# A nanobody against an Actinomycetes ABM domain-containing protein

The starting design is a nanobody (VHH) that sits with CDR2 and CDR3 against the helices and strands of its target, an ABM domain-containing protein from Actinomycetes. All structures and binding effects here are computed, not measured.

Target sequence: MLIFVNLFRVHGNPDDFERTFADTSAFMTKKDGYRRHRLVRVNGDEPRYLNIAEWADEGALRAAVADPLFEPHARALREHASSESLLCEVVQEYQA

Starting design: QVQLQESGGGLVQAGGSLRLSCAASGITLSDNEMAWYRQTPGKQRERIAIITYSGKTYYVDSVKGRFTISRDDAKNTMYLQMNSLIPEDTAVYYCNLTYLDGIFDRTFWGRGTQVTVSS

Predicted starting complex, target first:
């Protein structure tokens, strides 16, 4: 299982970013190996967001982003925000 | 090999103007995000202006209305027009380019140019 994290620092209108992110979500939720994700806004004055996504594995994520139809989504997001991307492994997991 | 080279820095009196240039080689500016950063000693670099690949511009409040970022795609060069300079603008100014590589951004930096604003 892969955890994929993006930090977005919005430099434009946050509503436009959220709308653009929703378009990207519609694309990604249809890809093989997609499991779930959340877009969260970081508390505070700066418009910062985290995407926290779960994929079956790194290969599934890399195949999804290799789809040529992903590139317009990536460019559209960058119009509104700068980002950092992290590929993470689960080291501890707890459930209530 | 990507290289970014800043020029146009120097000493200027408060209220004056400077125009910084950033010439790029090894990469085309028109398909990439470009930004200006500045840094004073002992502080983190601050991004003060950004121009997106589509040409939209954004500024931090401290420079908005005084600084203008632009680019000339034919010359493969980005500019920062700095007007109404104040001593607080004294810093090393860095050119930055972000290239989108799938889900990862690759960033390139210039060497920096000193701007000193005397009171």
């Amino acid at each position: 299982m892969l955890i994929f994290v993006n930090l977005f620092r919005v430099h434009g209108n946050p509503d436009d970013f959220e709308r653009t992110f929703a378009d990207t979500s519609a694309f990604m939720t249809k890809k093989d190996g997609y499991r779930r994700h959340r877009l969260v806004r970081v508390n505070g004055d700066e418009p910062r967001y985290l995407n926290i996504a779960e994929w079956a594995d790194e290969g599934a994520l890399r195949a999804a982003v290799a789809d040529p139809l992903f590139e317009p989504h990536a460019r559209a997001l960058r119009e509104h925000a700068s980002s950092e991307s992290l590929l993470c492994e689960v080291v501890q997991e707890y459930q209530a | 090999q990507v290289q970014l080279q800043e020029s146009g820095g120097g000493l200027v009196q408060a209220g004056g103007s400077l125009r910084l240039s950033c010439a790029a080689s090894g990469i085309t500016l028109s398909d990439n995000e470009m930004a200006w950063y500045r840094q004073t000693p002992g502080k983190q670099r601050e991004r003060i202006a950004i121009i997106t690949y589509s040409g939209k511009t954004y500024y931090v409040d401290s420079v908005k209305g005084r600084f203008t970022i632009s680019r000339d795609d034919a010359k493969n060069t980005m500019y920062l027009q700095m007007n109404s300079l104040i001593p607080e603008d004294t810093a090393v100014y860095y050119c930055n380019l972000t290239y989108l590589d799938g889900i990862f951004d690759r960033t390139f930096w210039g060497r920096g140019t000193q701007v000193t604003v005397s009171s």

Numbering is sequential along each chain, not by an antibody scheme. In CDR2, T52 and S54 hydrogen-bond to target E79, Y53 lies against target R75 and E79, and I50 and Y58 meet the target loop at H11. In CDR3, L100 rests on a target helix, I103 and F104 cover a largely hydrophobic patch, and D105 forms a salt bridge with target R78. Framework R47 hydrogen-bonds to target S82.

Replacements are always in the binder. Each design is built on the running best, initially the starting design.

## The CDR2 tyrosines and their surroundings

The first design is Y53->F + G102->H + F104->L. Y53 contacts target R75 and E79, G102 grazes target F70 and A74, and F104 rests on target S85 and L87. Judged against the running best, this variant's predicted hold is looser. No reliable pose emerges, so contacts cannot show which replacement is responsible.

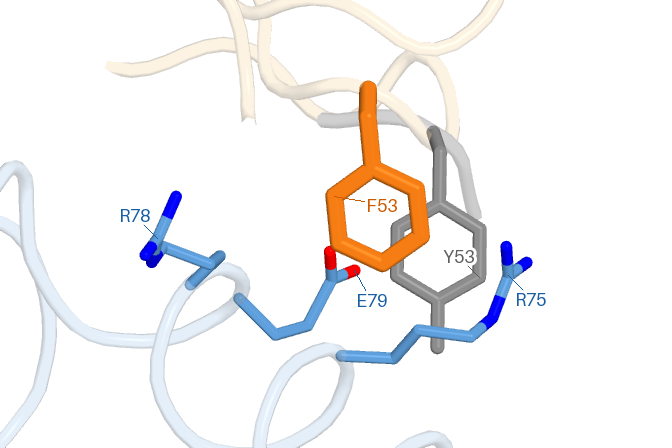
Y53->F beside target R75, R78 and E79, with the old side chain gray, the new one orange and target residues blue. Each close-up shows one of several predicted models, with close polar atoms joined by dashes; a bond that most other predictions lack is treated as absent in the text.

Y58->M + D105->E changes the tyrosine lying on target H11 and G12 and the aspartate paired with target R78. Once these replacements are made, the binder is expected to grip far more loosely than the running best. Its placement is uncertain. Glutamate keeps the charge, so the cost may lie in its extra length or in the missing ring at 58.

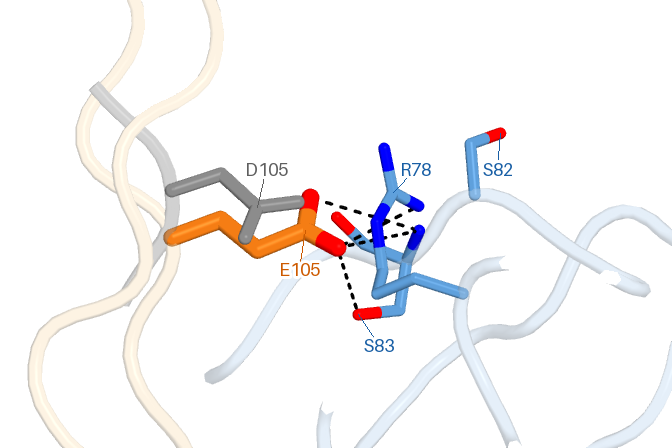
D105->E with target R78, S82 and S83.

Y53->F + T107->Q removes the hydroxyl from the ring beside target R75 and E79 and changes a threonine with no lasting target contact. With this pair, predicted affinity stays about where it is, and the starting design remains the running best. F53 lies against target R75 and R78 and bonds to E79 through its own backbone, while binder R47 loses its bond to target S82. The hydroxyl appears dispensable.

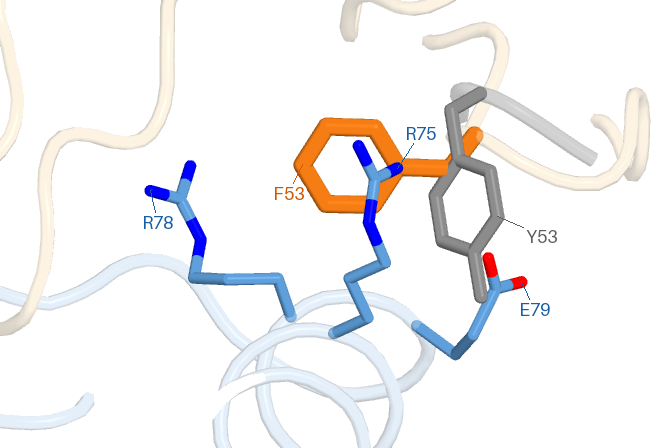
Y53->F with target R75, R78 and E79.

E33->D + Y58->A shortens a CDR1 residue that skims target H11, R78 and S82, and removes the ring on target H11 and G12. Against the running best, the modelled hold is much looser. There is no dependable pose, though alanine would plausibly leave the target loop uncovered.

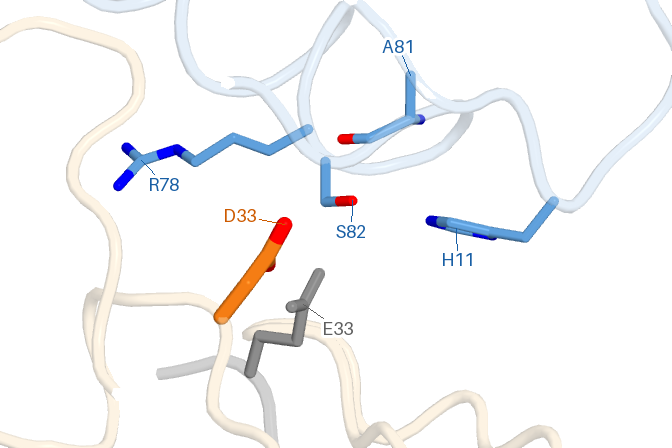
E33->D with target H11, R78, A81 and S82.

In D31->Y + Y58->H, the old aspartate only brushes target R75, and the old tyrosine covers target H11 and G12. With both replaced, the binder is predicted to grip far more loosely than the running best. The complex is poorly defined. Histidine may be too small or polar to stand in for tyrosine, although D31->Y could contribute.

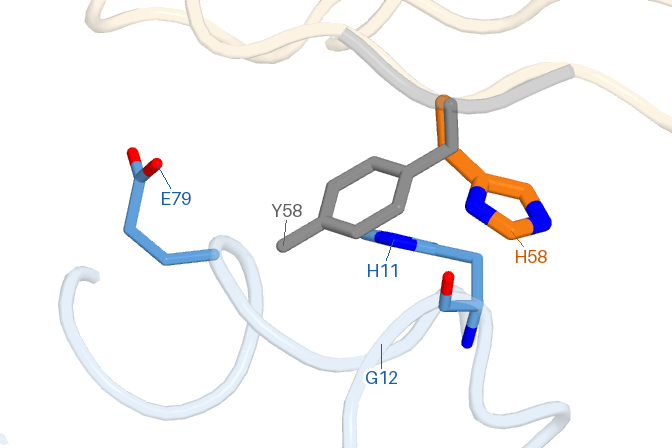
Y58->H with target H11, G12 and E79.

## Around target R78 and E79

E33->Q + S54->T neutralizes the glutamate near target H11, R78 and S82 and adds a methyl group to the serine bonded to target E79. With these replacements, predicted affinity increases, and the design becomes the running best.

Q33 hydrogen-bonds to the backbone of target R78. T54 keeps the serine's backbone and side-chain bonds to target E79 and also presses against it. Binder R47 switches its bond from target S82 to H11, D105 adds packing against target R78, and Y53 loses its packing against target E79. Removing a negative charge near that acidic residue and fitting more closely around it may both help.

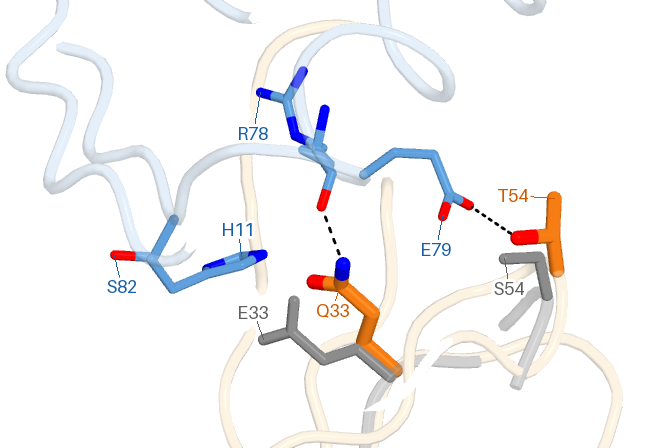
S54->T and E33->Q with target H11, R78, E79 and S82.

L100->Y + I103->A alters CDR3. L100 rests on target A74 and R78, while I103 nestles among target F4, L61, V65 and F70 and bonds through its backbone to S85. Judged against the running best, the computed hold is looser. Y100 keeps only target R78, and A103 hardly reaches target V65. Binder F104 gains contact with target F4 and L61, but T52 lets go of target E79 and R47 returns to target S82. The whole nanobody seems to shift.

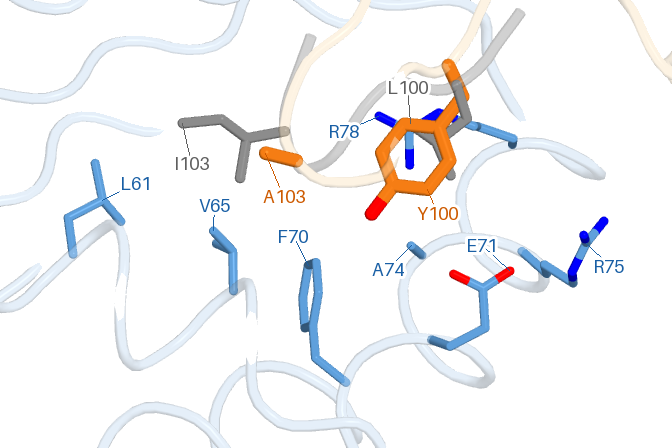
I103->A and L100->Y with target L61, V65, F70, A74 and R78.

Y53->A + L100->S trims two side chains on the target helix. Y53 now lies on target R75 and R78, its backbone bonded to E79, and L100 meets target A74 and R78. Once both are trimmed, the expected grip is much looser than that of the running best. No trustworthy pose results; lost nonpolar cover over the helix is a plausible cause.

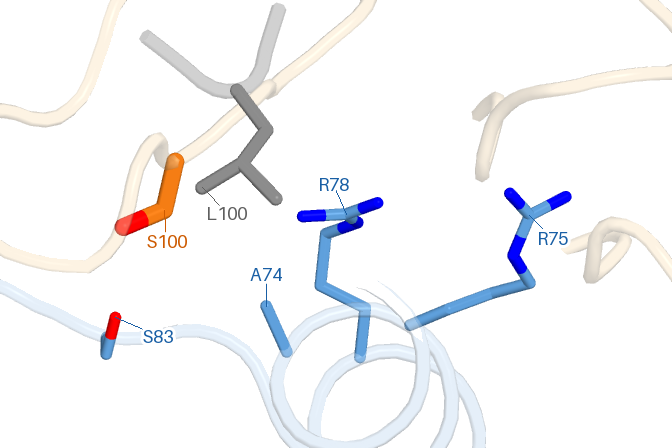
L100->S with target A74, R75, R78 and S83.

## The target's H11 loop and strand surface

Y58->R + F104->M replaces the ring on target H11 and G12 and the ring on target S85 and L87. In this case, predicted affinity falls sharply. The binder cannot be placed reliably, and flexible chains may be poor substitutes for flat aromatic surfaces.

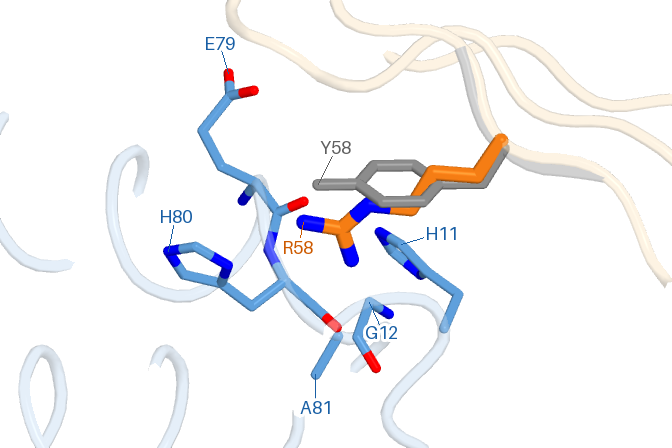
Y58->R, laid onto the earlier design's pose, with target H11, G12, E79, H80 and A81.

Y53->W + Y58->V + F104->Y changes the residues facing, respectively, the target helix at R75, R78 and E79, its loop at H11 and G12, and its strand at S85 and L87. Compared with the running best, the predicted hold is far looser. Without a settled pose, contacts offer no explanation.

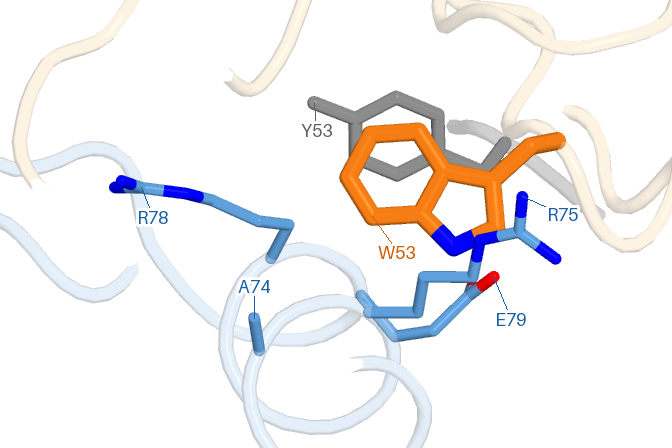
Y53->W with target A74, R75, R78 and E79.

I50->L + I103->A reshapes a residue now only grazing target H11 and shrinks the one contacting target F4, L61, V65, F70 and S85. Once these replacements are made, the binder is predicted to grip more tightly than the running best, and both are carried forward.

L50 sits against target H11. A103 still reaches target F4, V65 and F70, and its backbone bonds to target R78 as well as S85. Binder L100 gains target R75, and F104 gains target F4. A small side chain may let CDR3 settle closer. Since the same alanine fares worse alongside L100->Y, any benefit may depend on its neighbors, or the gain may come from L50.

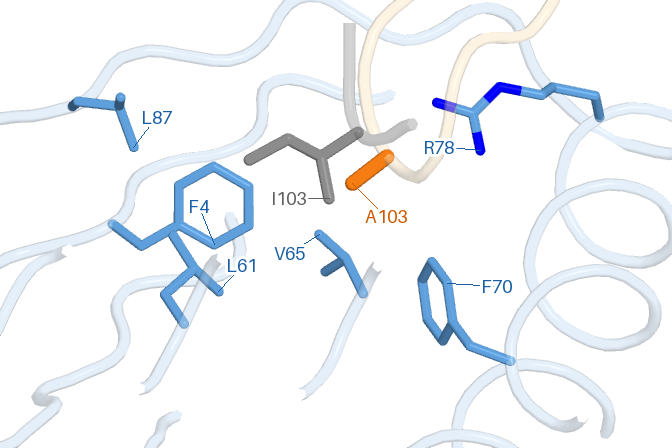
I103->A with target F4, L61, V65, F70, R78 and L87.

## The CDR3 loop

Q33->D + A103->G + D105->S alters residues that all engage target R78. Q33 bonds to its backbone, D105 pairs with its charge, and A103 bonds to it and S85 while touching target F4, V65 and F70. With this combination, computed affinity drops steeply. The pose is unresolved, but a lost salt bridge, a floppier loop and a restored charge at 33 could each contribute.

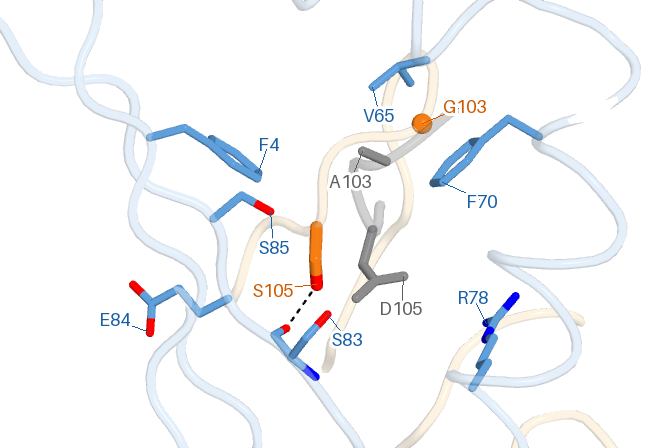
A103->G and D105->S with target F4, V65, F70, R78 and S85.

In Y99->L + G102->E, the old tyrosine has no persistent target contact, and the glycine lightly brushes target V65, F70 and A74. Judged against the running best, the modelled hold is far looser. No clear pose is available to explain it. Y99 might support the shape of CDR3 without being part of the interface.

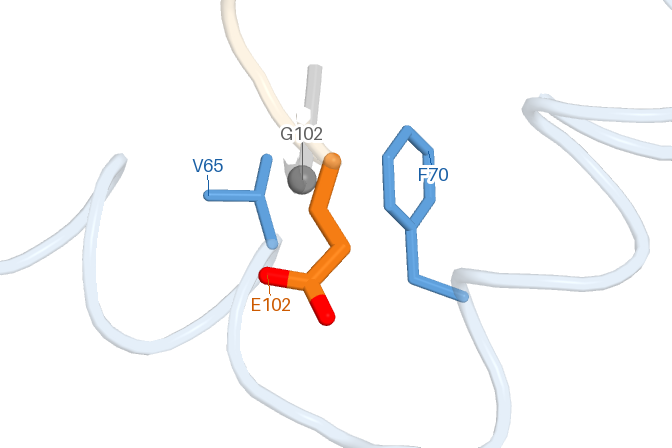
G102->E with target V65 and F70.

Y58->R + F104->P removes two rings. Y58 covers target H11 and G12 and here also bonds to the backbone of target E79, while F104 lies on target F4, S85 and L87. Once they are replaced, the binder is expected to grip much more loosely than the running best. Its position is uncertain. Beyond the lost aromatic surface, proline could distort CDR3.

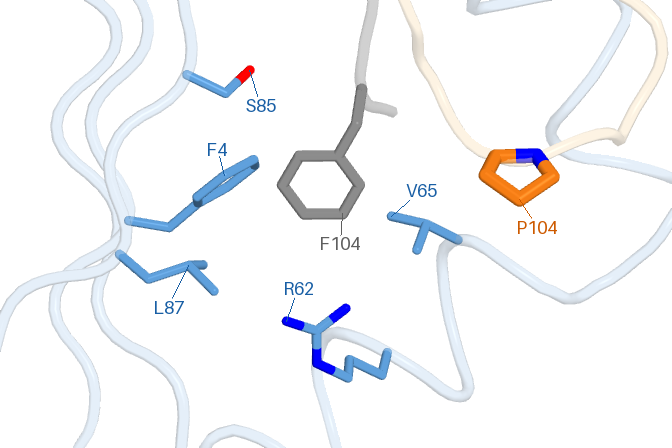
F104->P, laid onto the earlier design's pose, with target F4, V65, S85 and L87.

Q33->I + G102->E + T107->D replaces the glutamine bonded to the backbone of target R78, the glycine skimming target V65, F70 and A74, and a threonine with no stable contact. With these replacements, predicted affinity rises greatly, and the design becomes the running best.

E102 lies against target V65 and A66, presumably through its methylene groups. I33 only grazes target R78, D107 makes no lasting contact, and binder R47 loses its bond to target H11. The added packing may help, but the contacts do not fully explain so large a gain. E102 is evidently tolerated here, which casts suspicion on Y99->L in the earlier pairing.

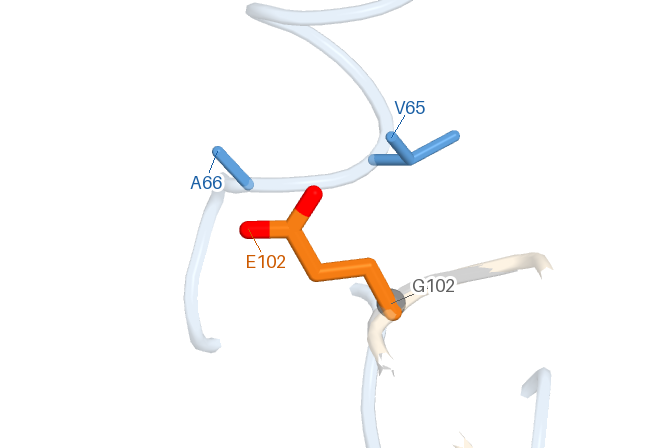
G102->E with target V65 and A66.

## Across the CDR surface

L50->F + Y58->W + A103->P enlarges the residues on the target's H11 and G12 loop. It also replaces the alanine that touches target V65 and F70 and bonds through its backbone to R78 and S85. Against the running best, the predicted hold is much looser. No convincing pose forms. The larger rings may crowd the loop, and proline lacks a backbone NH to donate.

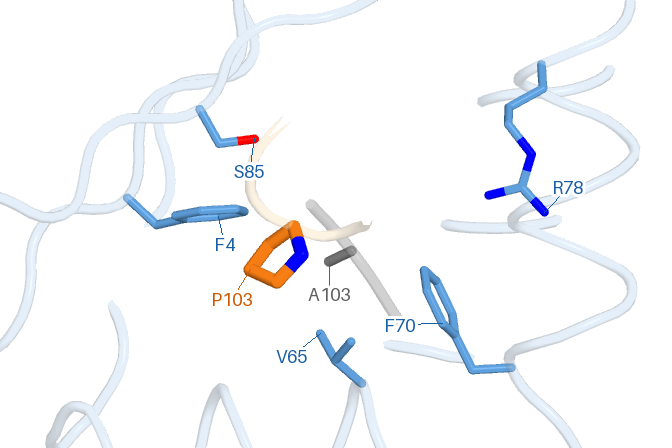
A103->P with target F4, V65, F70, R78 and S85.

D31->N + D105->S neutralizes one aspartate that scarcely meets target R75 and another that pairs with target R78. Once both charges are gone, the modelled grip is far looser than that of the running best. The placement is unreliable, but the lost salt bridge is the likelier cause, given how little D31 touches.

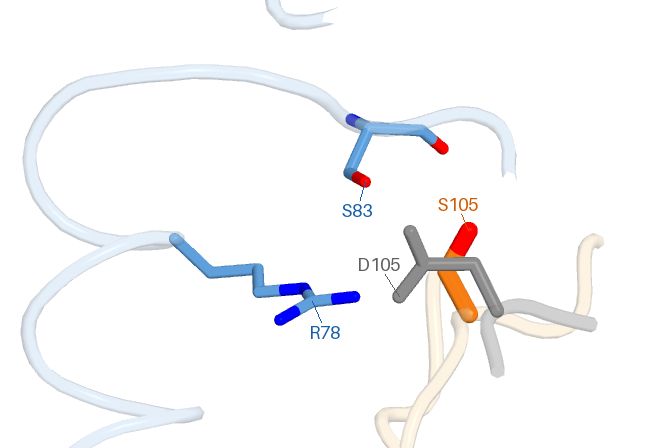
D105->S, laid onto the earlier design's pose, with target R78 and S83.

Y53->W + F104->S enlarges the residue at target R75, R78 and E79 and strips the ring from target F4, S85 and L87. With this pair, affinity is predicted to decrease greatly. No firm pose emerges. Serine probably leaves the hydrophobic patch exposed, and tryptophan may fit the helix poorly.

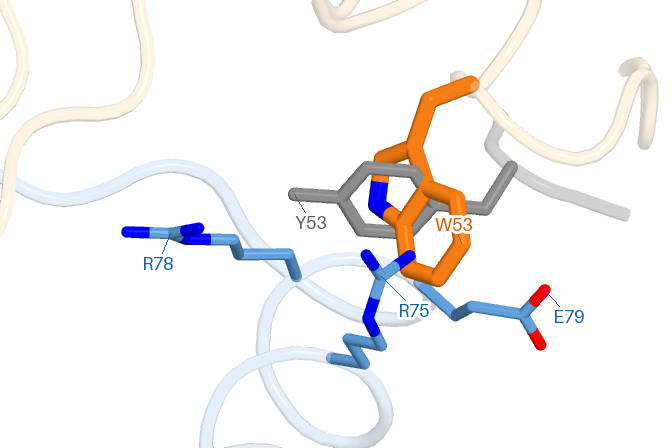
Y53->W with target R75, R78 and E79.

## The whole interface

The best design overall carries E33->I + I50->L + S54->T + G102->E + I103->A + T107->D. It is predicted to bind far better than the starting design, and its interface is modelled with confidence.

Final design: QVQLQESGGGLVQAGGSLRLSCAASGITLSDNIMAWYRQTPGKQRERIALITYTGKTYYVDSVKGRFTISRDDAKNTMYLQMNSLIPEDTAVYYCNLTYLDEAFDRDFWGRGTQVTVSS

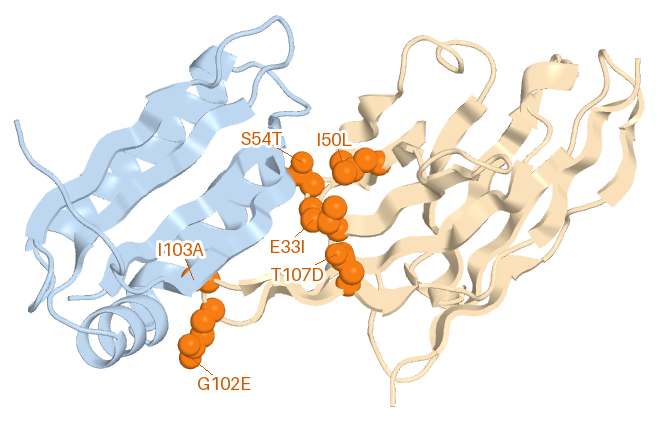
The final complex, with the target pale blue, the binder pale orange and side chains that differ from the start as orange spheres.

Along the target helix, the predictions favor an aspartate at binder position 105 to pair with target R78, and small hydroxyl side chains at 52 and 54 to bond to target E79. Tyrosine or phenylalanine at 53 and leucine at 100 cover target R75 and R78. At the target's H11 loop, they favor tyrosine at 58 with an aliphatic residue such as leucine at 50.

On the hydrophobic patch, they favor phenylalanine at 104 over target F4, S85 and L87. Alanine at 103, in the company of L50 and L100, touches target V65 and F70 while its backbone bonds to R78 and S85. Glutamate at 102 can extend the contact to target A66. At the edge of the site, an uncharged residue at binder position 33 appears preferable.

The predictions argue against replacing binder Y58, F104 or D105, even conservatively, since every design that does so fares worse. Aspartate at 33, alanine or tryptophan at 53, glycine or proline at 103, and replacements of Y99 or L100 also appear only in designs predicted to bind more weakly. Every design combines replacements, so these preferences are inferred from patterns and are not isolated effects.